Student: The target is a Prevotella MmcQ/YjbR family DNA-binding protein: MNIEDFRNHCLSLKEVSEEMHFDKSKNDYDHNILVFSIGNKWFCLVNIEVFYCCILKSSPDVSADLQAEYDAVRPAYHMNHRHWISVFFNQDMPDSHIIEHVDEAYHRVLSSLPKYECHKLV

The starting binder is a nanobody: QLQLVESGGGLVQAGGSLRLSCTASGSTYVMGWFRQGPGKEREFVAYIFWDDGNTYYADSVKGRFTISRDNAKNTLYLQMNSLKSEDTAVYYCAASPRENPLAVVWGKGTRVTVSS

A model of the two together, with the target as the first chain:
Amino acid sequence: MNIEDFRNHCLSLKEVSEEMHFDKSKNDYDHNILVFSIGNKWFCLVNIEVFYCCILKSSPDVSADLQAEYDAVRPAYHMNHRHWISVFFNQDMPDSHIIEHVDEAYHRVLSSLPKYECHKLV
Amino acid sequence: QLQLVESGGGLVQAGGSLRLSCTASGSTYVMGWFRQGPGKEREFVAYIFWDDGNTYYADSVKGRFTISRDNAKNTLYLQMNSLKSEDTAVYYCAASPRENPLAVVWGKGTRVTVSS
Repeated sequence: MNIEDFRNHCLSLKEVSEEMHFDKSKNDYDHNILVFSIGNKWFCLVNIEVFYCCILKSSPDVSADLQAEYDAVRPAYHMNHRHWISVFFNQDMPDSHIIEHVDEAYHRVLSSLPKYECHKLV
Repeated sequence: QLQLVESGGGLVQAGGSLRLSCTASGSTYVMGWFRQGPGKEREFVAYIFWDDGNTYYADSVKGRFTISRDNAKNTLYLQMNSLKSEDTAVYYCAASPRENPLAVVWGKGTRVTVSS
């Protein structure tokens, strides 16, 4: 899986927006960080210049289970580590499983939206 | 600001060996090597997690290249064995700083030329 395949999958999810957004307070590193969101809530971040990992919305139990099962899954540095994970490509997690967890991150954020916004996405 | 300085590139005959080095000026989360051959896009070679030393390789270099680190010297290595003409490229050190793991910092590159 390459960055274009990954990006296209994220954009195939309903009402997903992408933005080249990065908190400037984190220093002078370049702004190749692409953020995928729904309802102005982030669910996935990826560096488009170097496609080696993504950061996904998670939950405390899922985060702990995945980190115990896969070397590819690590705490999301600079994020709430209980609710975010880093997932590294080309390691012990197959691409299909990575995509499943992208979808889970999307649906986790979707389920957190107000009811009237969820009806728009049906 | 994290800075990376590569060294060790040069001319080598096919079947030969070469070791690249990259010294980082600060703390890193992951470091790795990428390369760009003539007329090609930059491609992944290998990376290593700094804390636990877990490593990952592109299929094209598995069994021939070894990535390693020296924590005391804050230095990344790439041992390249059984070199082939298709390994000719500019090799770039890359690192994610510990303070921003999604960011990537690049070295200036070191040229490796494999002659037949």

How does it sit?

Tutor: Every structure and binding outcome here is computed rather than measured. Numbering is sequential along each chain, and residues are the binder's unless marked as the target's.

Y29, V30, Y47 and F49 cover target F88, with V30 and Y47 also meeting target Y52. D52 forms a salt bridge with target R74. In the long third binding loop, L102 nestles among target I33, L45, C53 and I55.

Student: Does the first step, Y47F with S96L, favour binding or disfavour it?

Tutor: The prediction disfavours it. Phenylalanine lacks the hydroxyl of Y47, which hydrogen-bonds to target Q91 and the target F89 backbone, while leucine adds bulk beside target Y52. No reliable pose emerges to show which matters.

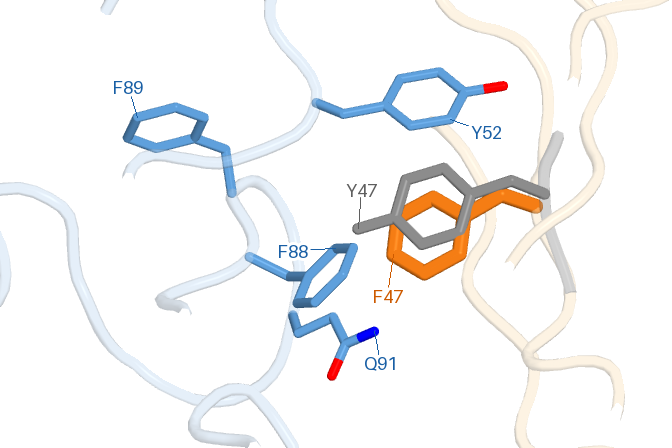
Y47F beside target Y52, F88, F89 and Q91, with the old side chain gray, the new orange and target residues blue. In every panel, a dashed line is a polar contact in that particular model; the text follows the consensus of the predictions, so the two can differ.

Student: True or false: Y29F with N100P makes a weaker binder.

Tutor: True, it is predicted to be weaker. Y29 rests on target F88, and N100 grazes target Y29 and H78. Losing a hydroxyl or stiffening the loop might hurt, but the variant's placement is uncertain.

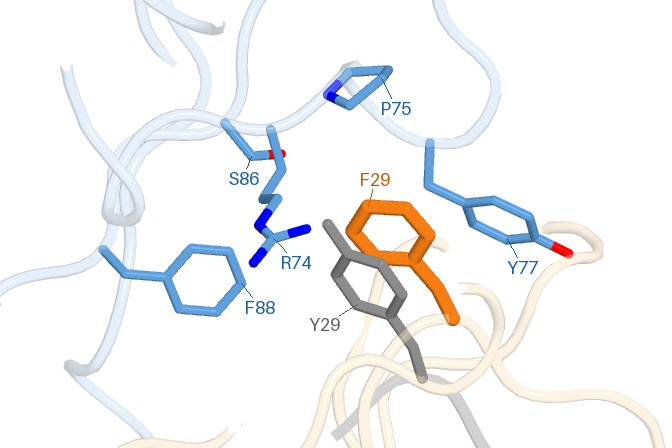
Y29F near target R74, Y77 and F88.

Student: Is Y29W with F49L likely to gain or lose affinity?

Tutor: It is predicted to gain greatly, becoming the best design so far. The larger W29 keeps target F88 and adds target R74, Y77 and S86. L49 releases target R74 but holds target F88 and Q91, and the G32 and A94 backbones gain hydrogen bonds to target Y52. The broader ring and smaller neighbour may complement each other.

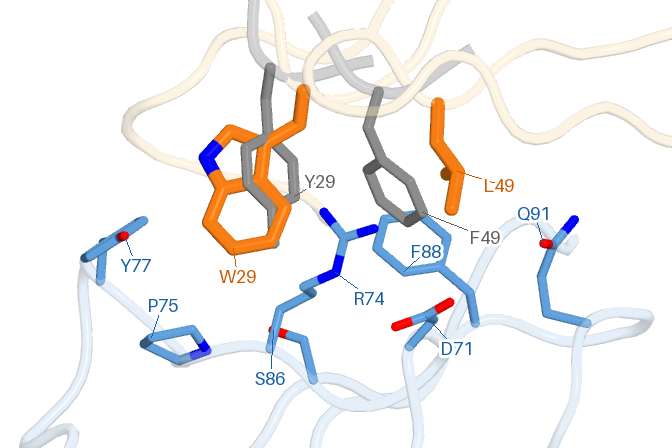
Y29W and F49L among target R74, Y77, S86, F88 and Q91.

Student: Could adding T55S and V104I weaken the interaction?

Tutor: Yes, weakening is expected. I104 reaches target Y52 as well as target V50, but position 55 loses its backbone hydrogen bond to target Q91, perhaps outweighing the extra packing.

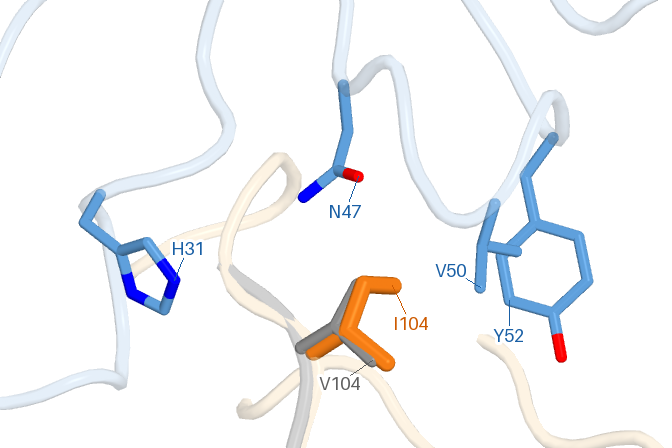
V104I beside target V50 and Y52.

Student: Do G32R, S96R and N100F favour binding?

Tutor: They strongly disfavour it in the model. G32 and S96 lie by target Y52, where arginines may not fit, and N100 lies against target H78. The new contacts cannot be established.

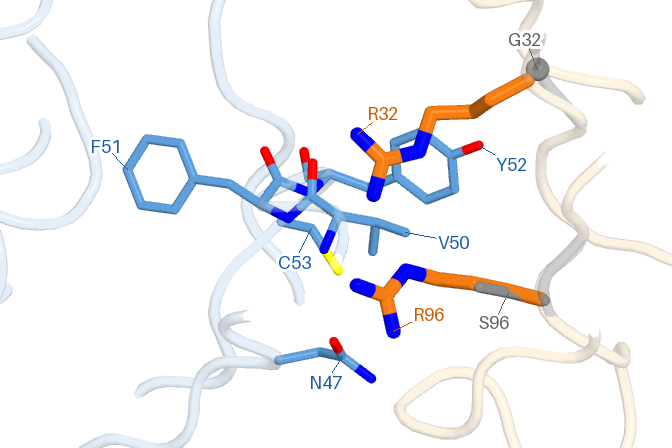
S96R and G32R near target V50 and Y52, overlaid on the earlier pose.

Student: True or false: V30I, G32I and L102W together weaken binding.

Tutor: True, predicted binding falls sharply. V30 and G32 adjoin target Y52, while L102 fits among target I33, L45, V46 and I55. All three grow, so crowding is plausible, though no dependable pose confirms it.

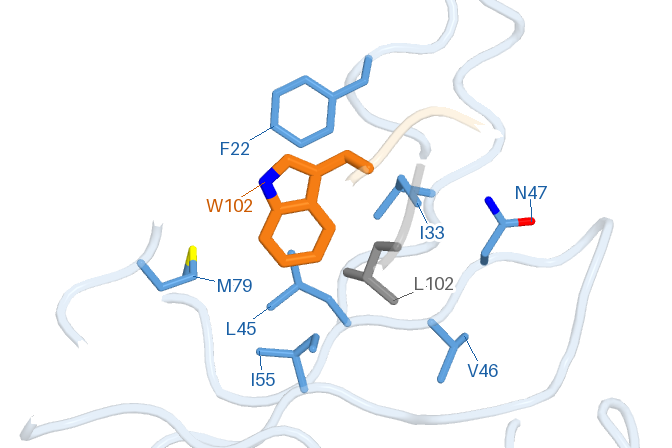
L102W among target I33, L45, V46 and I55.

Student: Should V30L, Y47D and V104Q gain or lose affinity?

Tutor: A large loss is predicted. The original residues cover target V50, Y52 and F88, a greasy surface that probably suits aspartate and glutamine poorly. How this variant would sit is unclear.

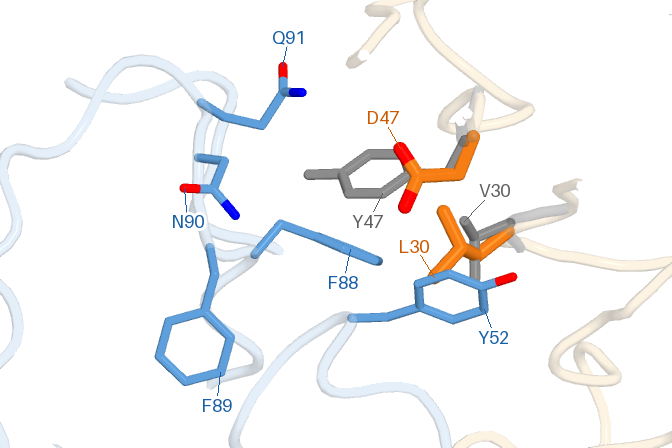
Y47D and V30L near target Y52, F88 and Q91, overlaid on the earlier pose.

Student: Could Y47I with V105Y weaken the interaction?

Tutor: Yes, severely, by the prediction. Isoleucine removes the ring lying against target Y52 and Q91, along with its hydroxyl. V105 has no lasting target contact, but without a trustworthy pose its replacement cannot be excused.

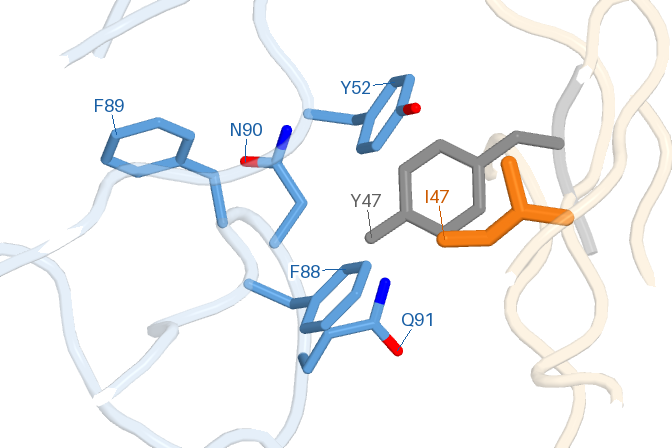
Y47I beside target Y52, F88 and Q91.

Student: Does Y56I with N100T favour or disfavour binding?

Tutor: It disfavours modelled binding. I56 keeps target N90 and adds target Q91, but T100 draws away from target H78. Y47 also loses target Q91, and G32 its bond to target Y52, so the cost may be indirect.

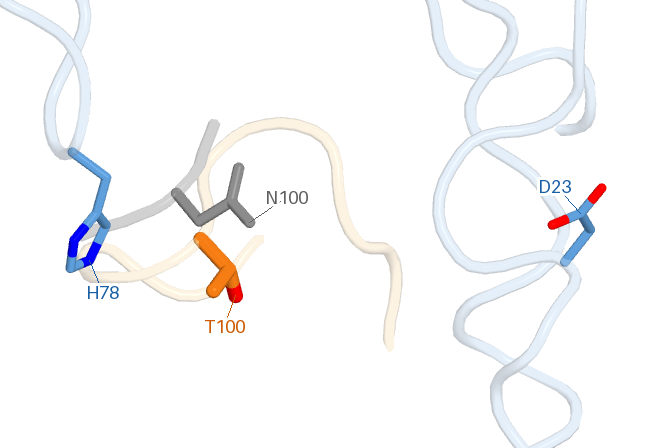
N100T near target D23 and H78.

Student: True or false: W29F with V30I gives a weaker binder.

Tutor: True, as computed. The smaller ring no longer reaches target S86. I30 keeps valine's partners, target Y52 and F88, but the A94 backbone loses its bond to target Y52. Either replacement could contribute.

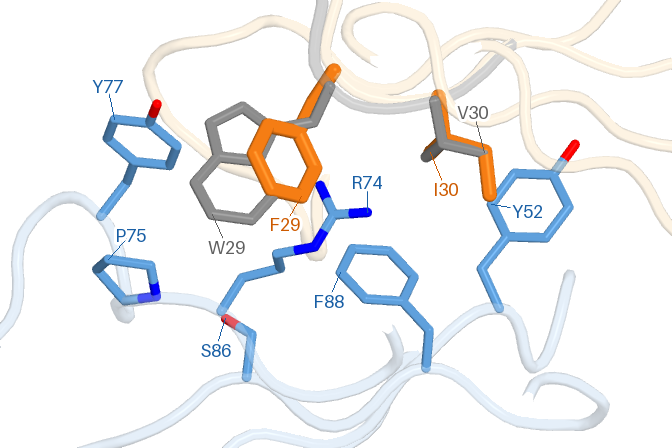
W29F and V30I among target Y52, Y77, S86 and F88.

Student: How would you assess affinity with G32I, N54S and V104N?

Tutor: It is expected to drop steeply. Beforehand, G32 bonds to target Y52, N54 bonds to target Q91, and V104 touches target V50. The variant has no convincing placement; bulk at 32 or polarity at 104 may be responsible.

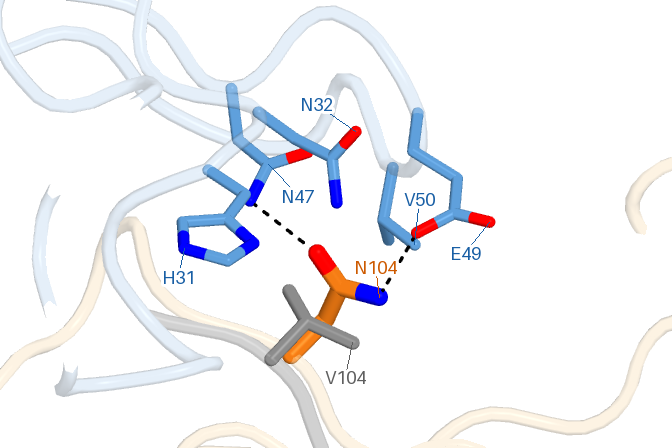
V104N near target N47, E49 and V50.

Student: Could V30L with A103N weaken the interaction?

Tutor: Yes, the predicted weakening is large. L30 keeps the same partners, and N103 gains packing against target Y29 and a hydrogen bond to target D30. However, G32 and A94 lose their bonds to target Y52, and R98 nears the like-charged target R74. These costs may outweigh even D51's new salt bridge to that arginine.

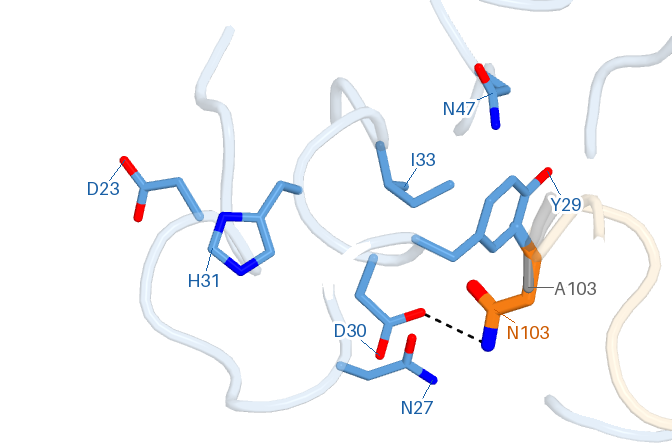
A103N beside target Y29, D30 and N47.

Student: Does L49F with T55A favour binding?

Tutor: It is strongly disfavoured in the prediction. F49 regains target R74, but both replaced positions lose target Q91. G32 loses its bond to target Y52, and Y47 its bond to target F89, suggesting that this whole face shifts.

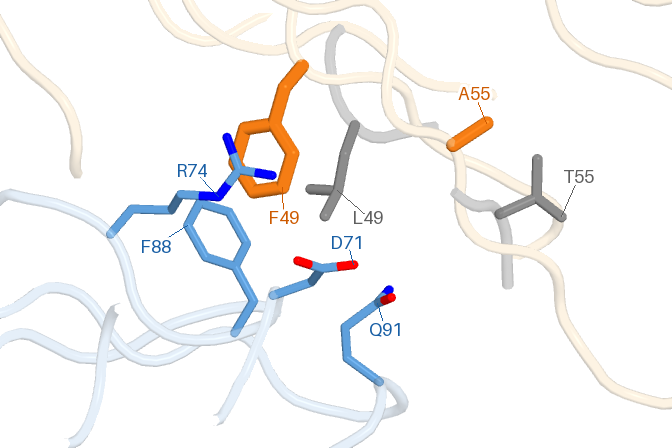
L49F and T55A near target R74, F88 and Q91.

Student: True or false: T55S with P101V weakens binding.

Tutor: False, it is predicted to bind more strongly, and both join Y29W and F49L in the best design so far. V101 trades proline's packing against target H78 for light contact with target C53, I55, H78 and S86, while S55 loses the bond to target Q91. These contacts do not explain the gain. T55S also appears in an unfavourable step, which points tentatively to P101V.

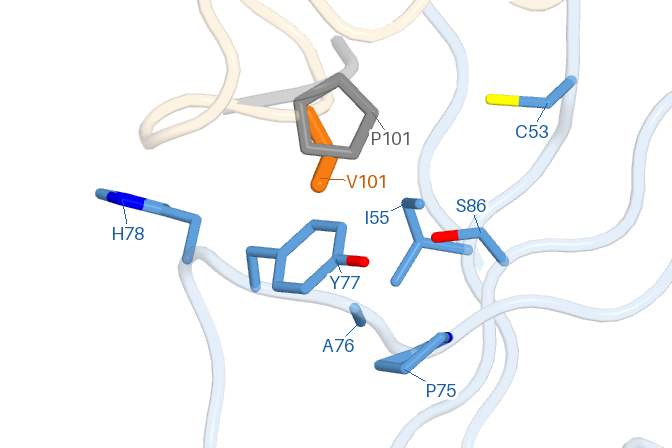
P101V near target C53, I55, H78 and S86.

Student: Are Y47F, N54S and Y56G likely to gain or lose affinity?

Tutor: A gain is predicted, and all three enter the best design so far. F47 gives up its hydrogen bonds but still covers target Y52, F88 and Q91. S54 hydrogen-bonds to target D71, R74 and Q91, which asparagine only brushes. G56 sheds packing against target N90, perhaps letting the loop settle closer, since S55 recovers the backbone bond to target Q91. Y47F and N54S both feature in earlier losses, so context seems to matter.

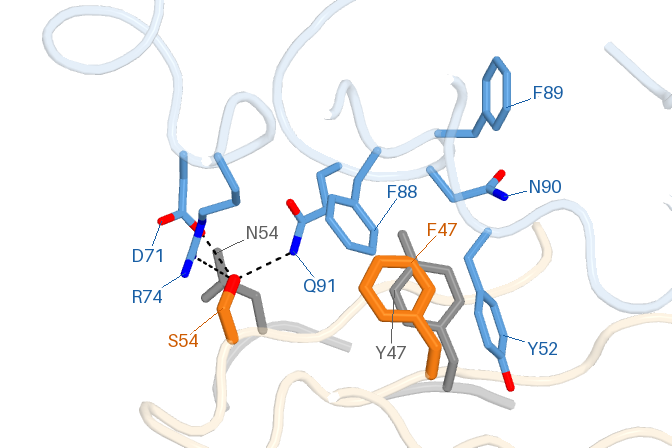
Y47F and N54S among target Y52, D71, R74, F88 and Q91.

Student: Could D52G with N100L weaken the interaction?

Tutor: Yes, much weaker binding is expected. D52, although near the like-charged target D71, pairs with target R74, and N100 now hydrogen-bonds to target H31. Neither new side chain offers that polar chemistry, a plausible cause, though the pose is unresolved.

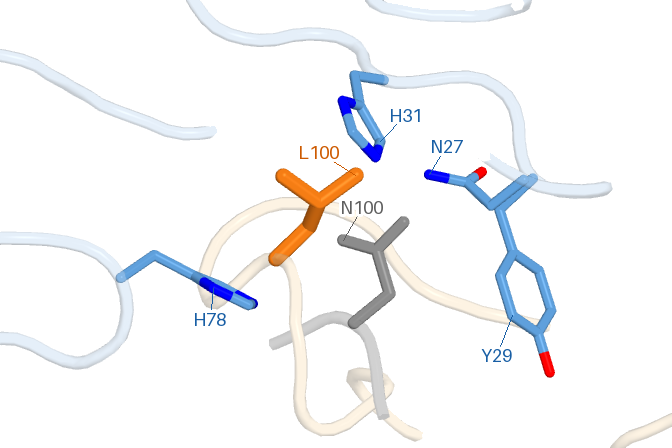
N100L near target Y29, H31 and H78, overlaid on the earlier pose.

Student: Which design is best overall?

Tutor: The one carrying Y29W, Y47F, F49L, N54S, T55S, Y56G and P101V. Its interface is confidently modelled, and its predicted binding far exceeds the starting design's: QLQLVESGGGLVQAGGSLRLSCTASGSTWVMGWFRQGPGKEREFVAFILWDDGSSGYADSVKGRFTISRDNAKNTLYLQMNSLKSEDTAVYYCAASPRENVLAVVWGKGTRVTVSS

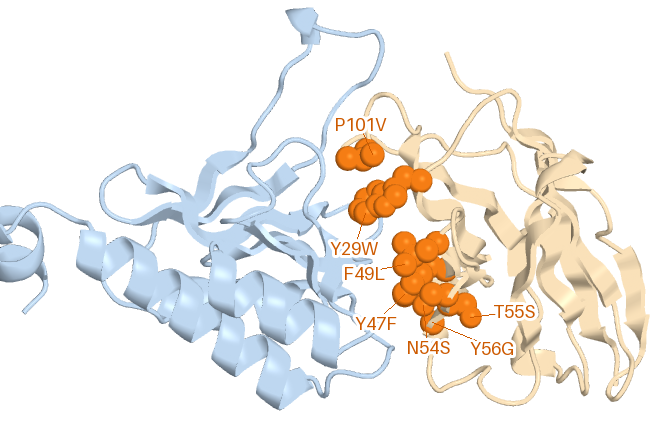
The final complex, with the target pale blue, the binder pale orange and changed side chains as orange spheres.

Student: What does this target want from a binder?

Tutor: The predictions favour hydrophobic cover over target Y52, Y77 and F88: tryptophan at 29, valine at 30, an aromatic ring at 47 and leucine at 49, with glycine at 32 offering its backbone to target Y52. They favour polar partners around target R74 and Q91, notably D52 and S54. In the long loop, they favour N100 by target H31 and modest aliphatic side chains at 101, 102 and 104, against target Y77, I33 and V50 respectively.

They discourage bulk at 30, 32 and 102, losing the ring at 47, polarity at 104, and stripping polar groups from 52 and 100. Every step combines replacements, so each preference remains an inference.